User: How does this starting minibinder sit on its target, a HEAT repeat-containing protein from Psychrobacillus?

Target: MGNNTIKTELPENYEELKKAANRTASWKSRYDAVVELGKYNHSQVKDILRTRLANDPVYKVQEAAFQSLLDFGEEAQLPKRKKFELVKGANKVFVRVKKSLPKDHTFEEFLTKLKRMRIDVYDTYEGDKGDEFKTWLENEWSNLK

Starting binder: SKEEIKKEAHKKFEKYLEEENEKLYEKLDDLLSSGKYKQAKKYHDNFIEKRMKEFDEFDKFVN

Structure prediction before any mutation:
């Protein structure tokens, strides 16, 4: 257990970590910030961790916040993993992106345009699906009308 | 040639999109760090609406 490395003061770079923990279109930035914040058992840090635990659309970020709160000795429950519509209206976004491309477009063209049009959707599903993201998305793409 | 014009237009549009993304996330980071969650959501929603319109206009231009 890494308890002997947990401090009780705010980190010197607290404002930078707070911003990173809230970065909308980068689950990885939020994840990395949550892990670093987990070294500081301070009330303001715990407020951030509880917000990420309760509300983050990416389960890995929720898990990291949960683990940090447990490491502090806090009561916490990890929410049930969402299986549907991580971003409201995501299917409509996929349909719109597909319709904006020539009929003979490739999956790579779809992927690229999705990222440019809605990086928030791209990032969230990338974080949720991990290594399976492109395979999962290609399947969704192949079933679109 | 028309193909060279289209390639240059795509390059310029992509650079524009990257610069606008940087401005968006800097602004969102500031709003969220200040606890202004409703303002951040409104700002983000407005940006997405604008982004979709920009793609509609660009797609018309190159097609």
């Amino acid at each position: 257990m890494g308890n002997n490395t947990i401090k009780t003061e705010l980190p010197e770079n607290y404002e930078e970590l707070k911003k990173a923990a809230n970065r909308t279109a980068s689950w990885k930035s939020r994840y990395d910030a949550v892990v670093e914040l987990g070294k500081y058992n301070h009330s303001q840090v715990k407020d951030i961790l509880r917000t990420r635990l309760a509300n983050d659309p990416v389960y890995k970020v929720q898990e990291a916040a949960f683990q940090s709160l447990l490491d502090f000795g806090e009561e916490a429950q990890l929410p049930k993993r969402k299986k549907f519509e991580l971003v409201k209206g995501a299917n409509k976004v996929f349909v719109r992106v597909k319709k904006s491309l020539p009929k003979d477009h490739t999956f790579e063209e779809f992927l690229t345009k999705l990222k440019r049009m809605r990086i928030d959707v791209y990032d969230t599903y990338e974080g949720d699906k991990g290594d399976e993201f492109k395979t999962w998305l290609e399947n969704e793409w192949s079933n679109l009308k | 040639s028309k193909e060279e014009i289209k390639k240059e237009a795509h390059k310029k549009f992509e650079k524009y999109l990257e610069e606008e993304n940087e401005k968006l996330y800097e602004k969102l980071d500031d709003l969220l760090s200040s606890g202004k969650y409703k303002q951040a959501k409104k700002y983000h929603d407005n940006f997405i609406e604008k982004r979709m319109k920009e793609f509609d206009e660009f797609d018309k231009f190159v097609n």

Expert: Every structure and binding verdict here comes from computation, not experiment. Binder helix 1 runs past target K18 and N22 through A25, while its E14 pairs with target R116. Helix 2 covers target K113, R116, M117, R118 and D120, and its D56 forms a salt bridge with target R96. This design is the first reference.

User: What does F55V/D59S do in helix 2?

Expert: It gives a far better predicted binder and becomes the reference. F55 lay against target K113, R116 and M117; the smaller valine keeps only M117. Serine trades D59's salt bridge with target K113 for contact with K99. Binder E14 now pairs with K113, and binder H10 reaches target P102. Less bulk may let the helices settle closer, though neither substitution is isolated.

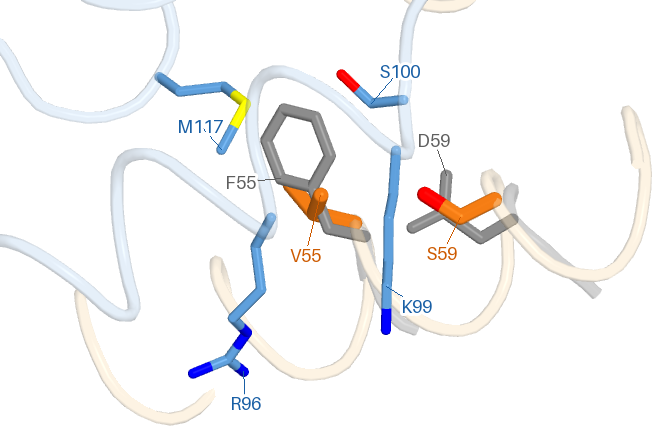
F55V/D59S near target R96, K99, S100 and M117, with old side chains gray, new ones orange and target residues blue. Each close-up shows one of several predicted models, with close polar atoms joined by dashes; some don't hold up in repeat predictions, and the text doesn't count them.

User: And N21Y/D29Q in helix 1?

Expert: That design is far inferior by the score. N21 hydrogen-bonded to the target's R116 backbone, and D29 to target T24. Longer side chains may disrupt these bonds, but the variant cannot be placed reliably enough to tell.

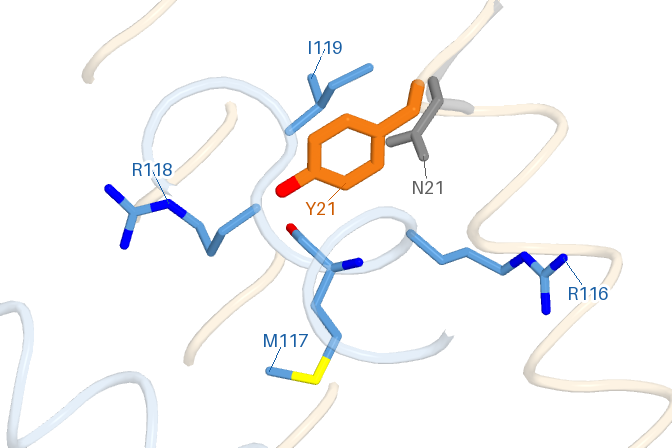
N21Y beside target R116 through I119.

User: How does L17R/K53I fare?

Expert: It is predicted to destabilize the complex greatly. L17 rested on target R116, while K53 only grazed target R96. No dependable arrangement emerges; one possibility is that arginine at 17 repels the target's arginine.

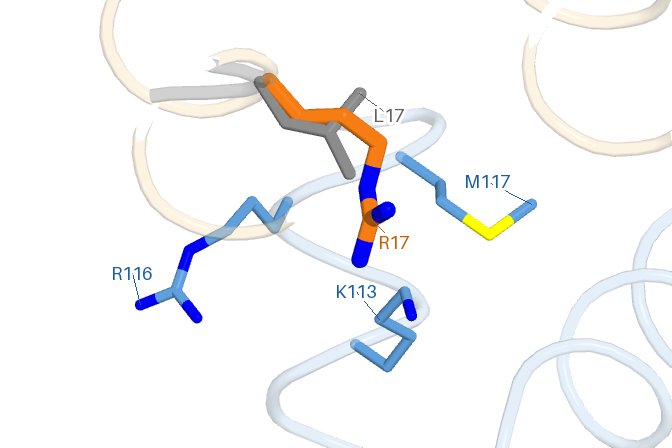
L17R with target K113, R116 and M117.

User: What about H10K/Y25E?

Expert: The pair is computed to be strongly unfavorable. Lysine loses H10's packing on target loop residues L101 and P102. Y25 lay on target T24, A25 and I119; glutamate instead touches R23 and hydrogen-bonds to T24 and A25. The binder shifts, and its E14, H44 and M52 each lose an interaction. Either substitution could be responsible.

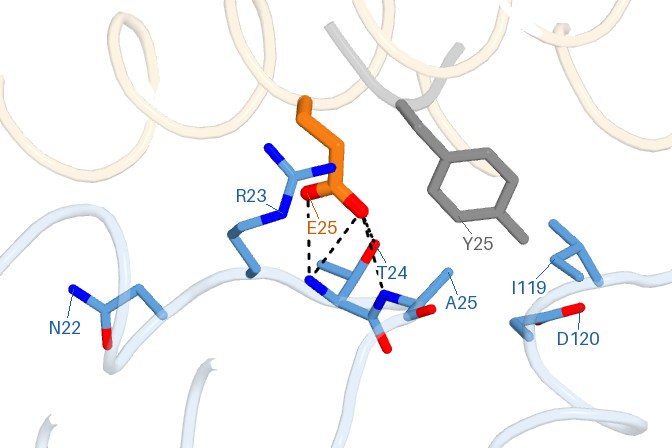
Y25E among target R23, T24, A25 and I119.

User: What comes of E14Y/D29Y?

Expert: A much poorer predicted binder, with no trustworthy placement. E14 formed salt bridges with target K113 and R116, which neutral tyrosine cannot make, and D29 bonded to target T24. Lost charge or added bulk may be the cause.

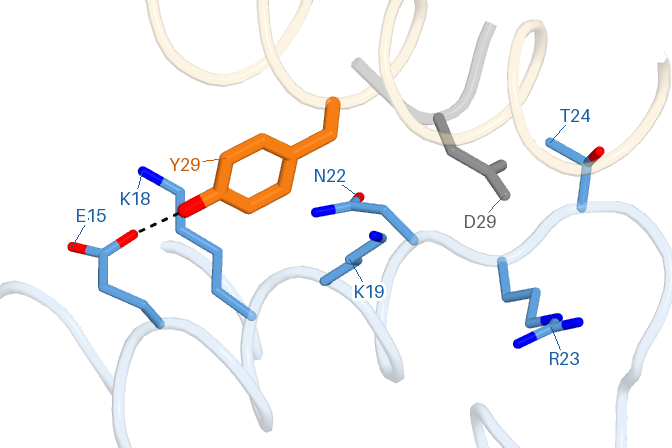
D29Y near target K19, N22, R23 and T24.

User: And L32T/I48W, one in each helix?

Expert: By the score, it is greatly inferior. Threonine scarcely reaches target N22, where L32 packed. I48 sat on target R118, whereas tryptophan spreads from M117 to D120. Binder Y25 loses target T24 and binder H44 loses target D120, suggesting that the large ring crowds its neighbors.

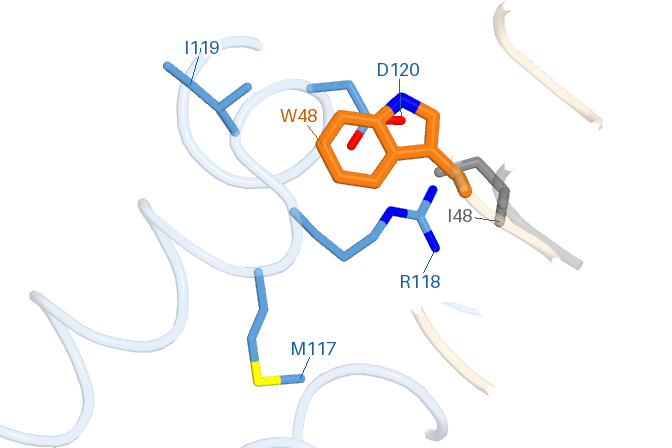
I48W with target M117 through D120.

User: What does L17Q/N21W/L32N give?

Expert: It is computed to be highly unfavorable. It replaces the leucines lying on target R116 and N22, along with the asparagine bonded to R116's backbone. The resulting structure is too uncertain to say which matters most.

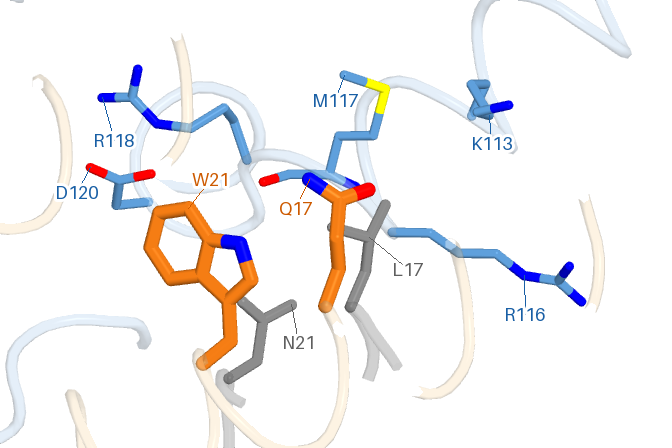
N21W/L17Q near target K113, R116, M117 and R118.

User: How about E18S/D29Q/R51L?

Expert: This is predicted to destabilize the complex severely, leaving the binder's position uncertain. E18 only brushed target R116, but D29 bonded to target T24, and R51 to the backbone of target R116 and M117. Leucine's side chain cannot donate those hydrogen bonds, a plausible cost.

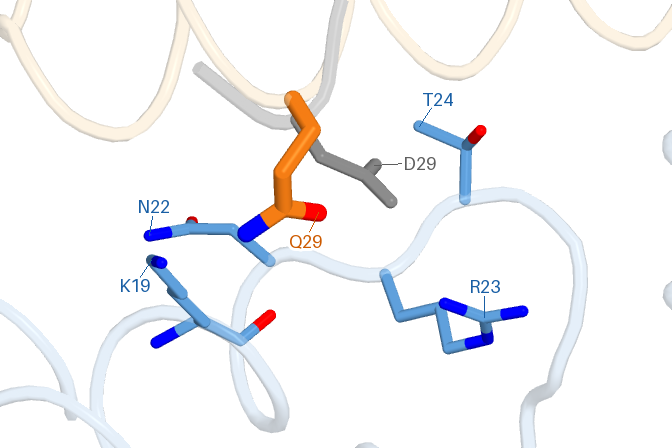
D29Q beside target K19, N22, R23 and T24.

User: And M52E/S59T in helix 2?

Expert: It is about level by the score, so the reference stays. M52 packed against target R96, M117 and R118; glutamate keeps only R96, adding a salt bridge. Threonine touches target S100 as well as K99, while binder L17 loses target R116. Gains and losses may cancel.

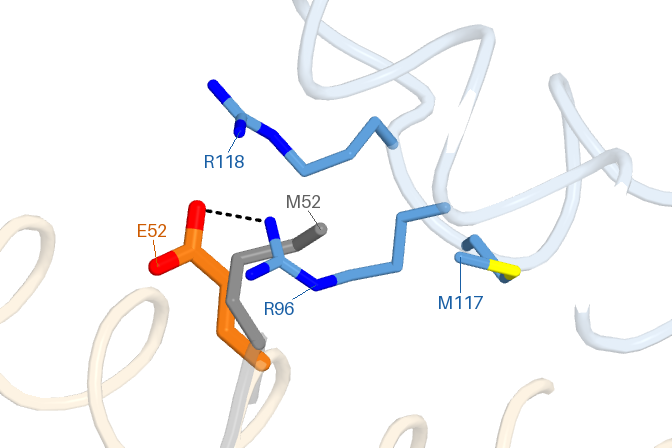
M52E with target R96, M117 and R118.

User: What happens with H44Y/D56L?

Expert: The design is a poorer predicted binder. Tyrosine keeps H44's contact with target D120 and adds T24. Leucine still touches target R96 but forfeits D56's salt bridge, which may outweigh the extra packing here and elsewhere.

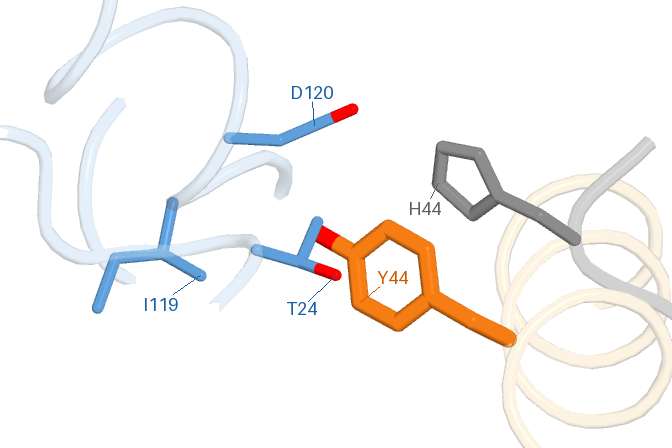
H44Y near target T24, I119 and D120.

User: And E14D/E18R, a helical turn apart?

Expert: It is superior by the score and becomes the reference. The shorter aspartate keeps the salt bridge to target R116 but lets go of K113. Binder R18 lies against R116, which E18 hardly reached, despite their like charges. That packing may help, but the contacts do not clearly explain the gain.

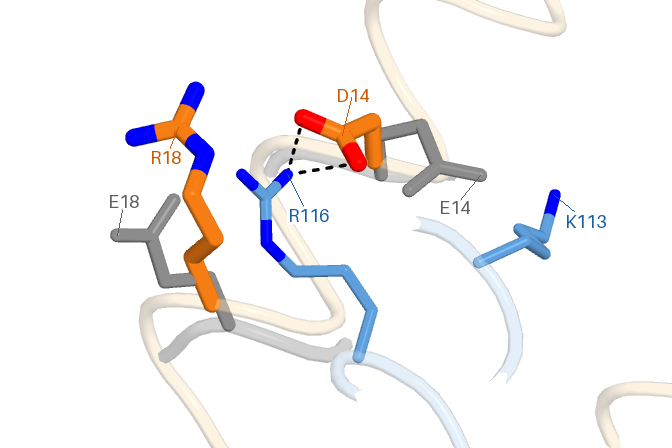
E14D/E18R with target K113 and R116.

User: What does R18Q/D29G/D56E do?

Expert: It is computed to be roughly neutral and is not kept. Glutamine largely withdraws from target R116. D29 has no consistent contact in this reference, nor does glycine. Glutamate preserves the salt bridge to target R96, suggesting either acid serves at 56.

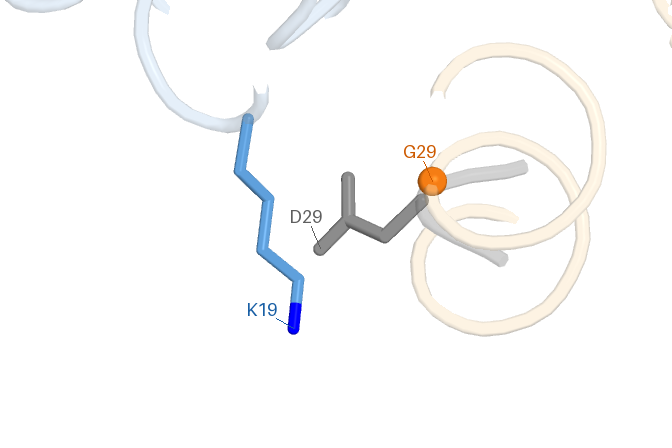
D29G near target K19.

User: And D14E/L32N?

Expert: Predicted binding is essentially unchanged, and the reference stands. Glutamate pairs with target K113 as well as R116, and asparagine touches target N22 as leucine did. Both positions seem to allow some latitude.

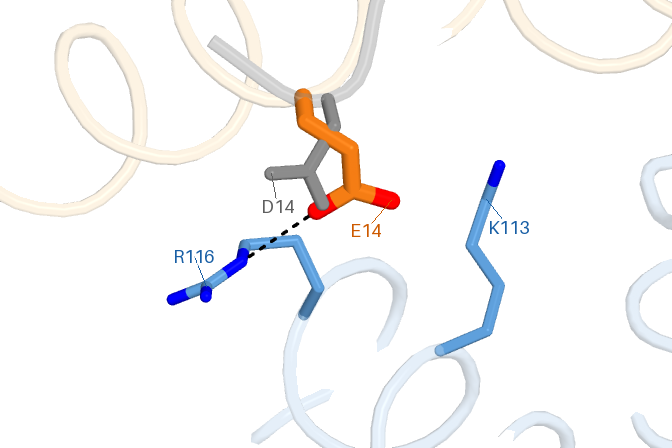
D14E beside target K113 and R116.

User: How does L17Y/R18Q/Y25F compare?

Expert: It is far inferior by the score, with no reliable docking. Binder L17 and R18 leaned on target R116, and Y25 on target T24, A25 and I119. R18Q appeared in a neutral design, so the larger ring at 17 or the missing hydroxyl at 25 is more suspect.

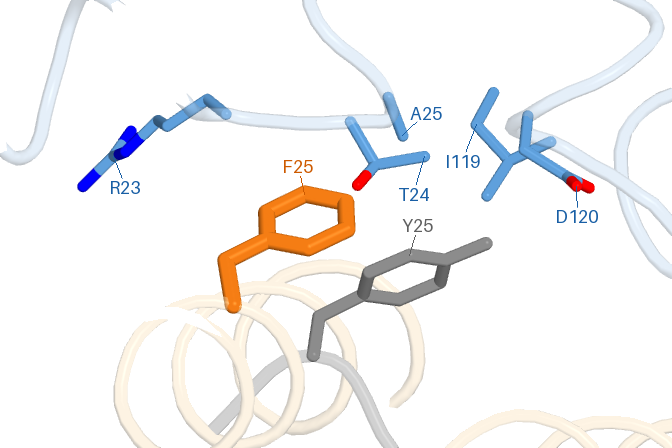
Y25F among target T24, A25 and I119.

User: What about Y25E/D29V/S59T?

Expert: This design is predicted to stabilize the complex and becomes the reference. Glutamate exchanges tyrosine's packing for contact with target R23 and hydrogen bonds to T24's side chain and the T24 and A25 backbone, natural partners for a carboxylate. Valine rests on target K19 and R23, where D29 had no steady hold, and threonine on target K99 and S100. Y25E is thus acceptable in this setting, which casts suspicion on its earlier partner, H10K.

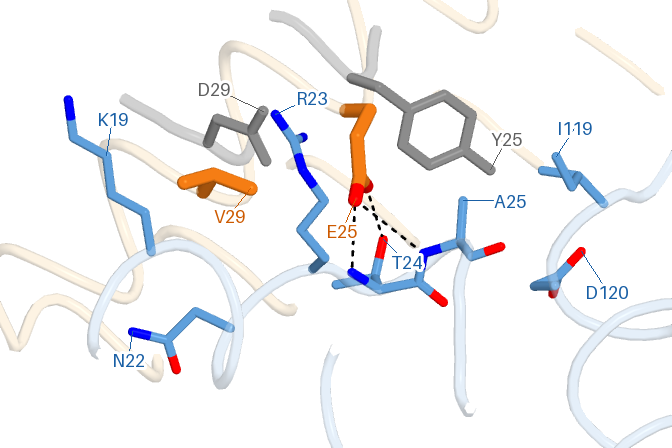
Y25E/D29V with target K19, R23, T24 and A25.

User: And R51D/F58T?

Expert: The result is a far poorer predicted binder. Neither new side chain holds a target contact. F58 only skimmed target S100 and K113, so losing R51's hydrogen bonds to the target's R116 and M117 backbone is the likelier cause.

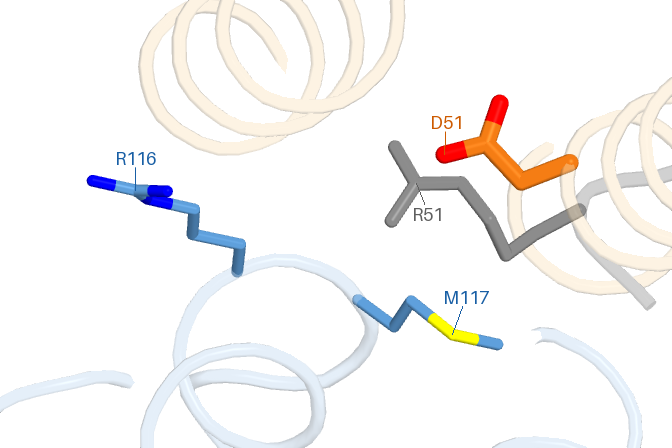
R51D near target R116 and M117.

User: What does R18E/V29D/R51M do?

Expert: It is computed to be very unfavorable. Glutamate gains a salt bridge with target R116, but methionine loses R51's backbone bonds and merely grazes target M117. Aspartate keeps target K19 but not R23, and binder E25 loses its hydrogen bonds to target T24 and A25. Better charge pairing apparently cannot repay those losses.

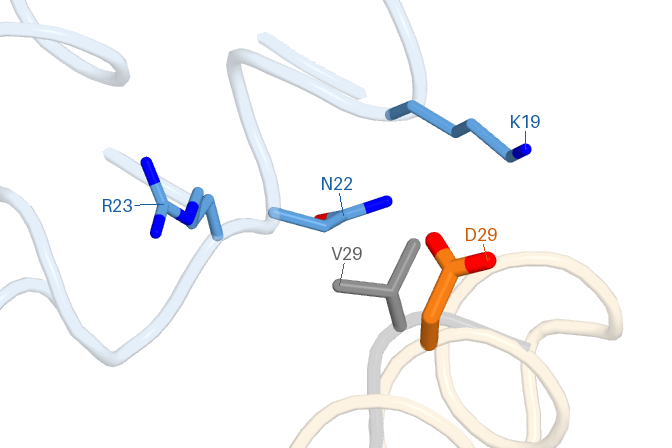
V29D beside target K19, N22 and R23.

User: Which design is best overall?

Expert: The one carrying E14D/E18R/Y25E/D29V/F55V/D59T relative to the start. It is a far better predicted binder than that design, with a confidently modelled interface.

Final binder: SKEEIKKEAHKKFDKYLREENEKLEEKLVDLLSSGKYKQAKKYHDNFIEKRMKEVDEFTKFVN

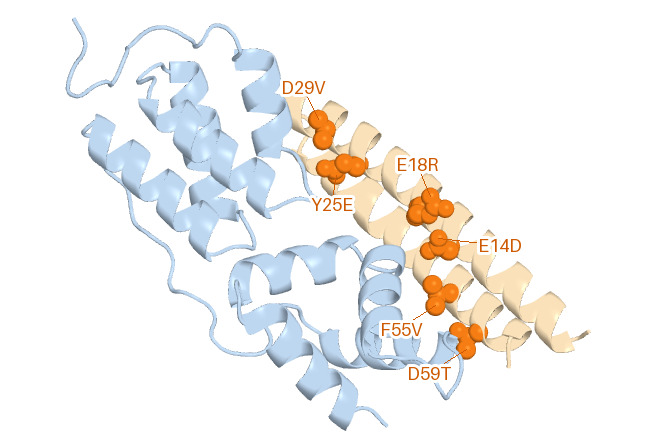
The whole final complex, target pale blue and binder pale orange, with side chains that differ from the start as orange spheres.

User: What does this target want from a binder?

Expert: The predictions favor hydrogen bonds to the target's backbone: binder R51 to R116 and M117, binder N21 to R116, and binder E25 to T24 and A25. They also favor acids at binder 14 and 56, facing target R116 and R96. Modest hydrophobic side chains supply packing: binder L17 on target R116, V29 on K19 and R23, I48 on R118, and V55 on M117.

They argue against replacing binder R51, L17 or N21, putting tryptophan at 48, or removing the acid at 14 or 56. Every such design is inferior by the score, though each carries several substitutions, so the role of any one position remains an inference.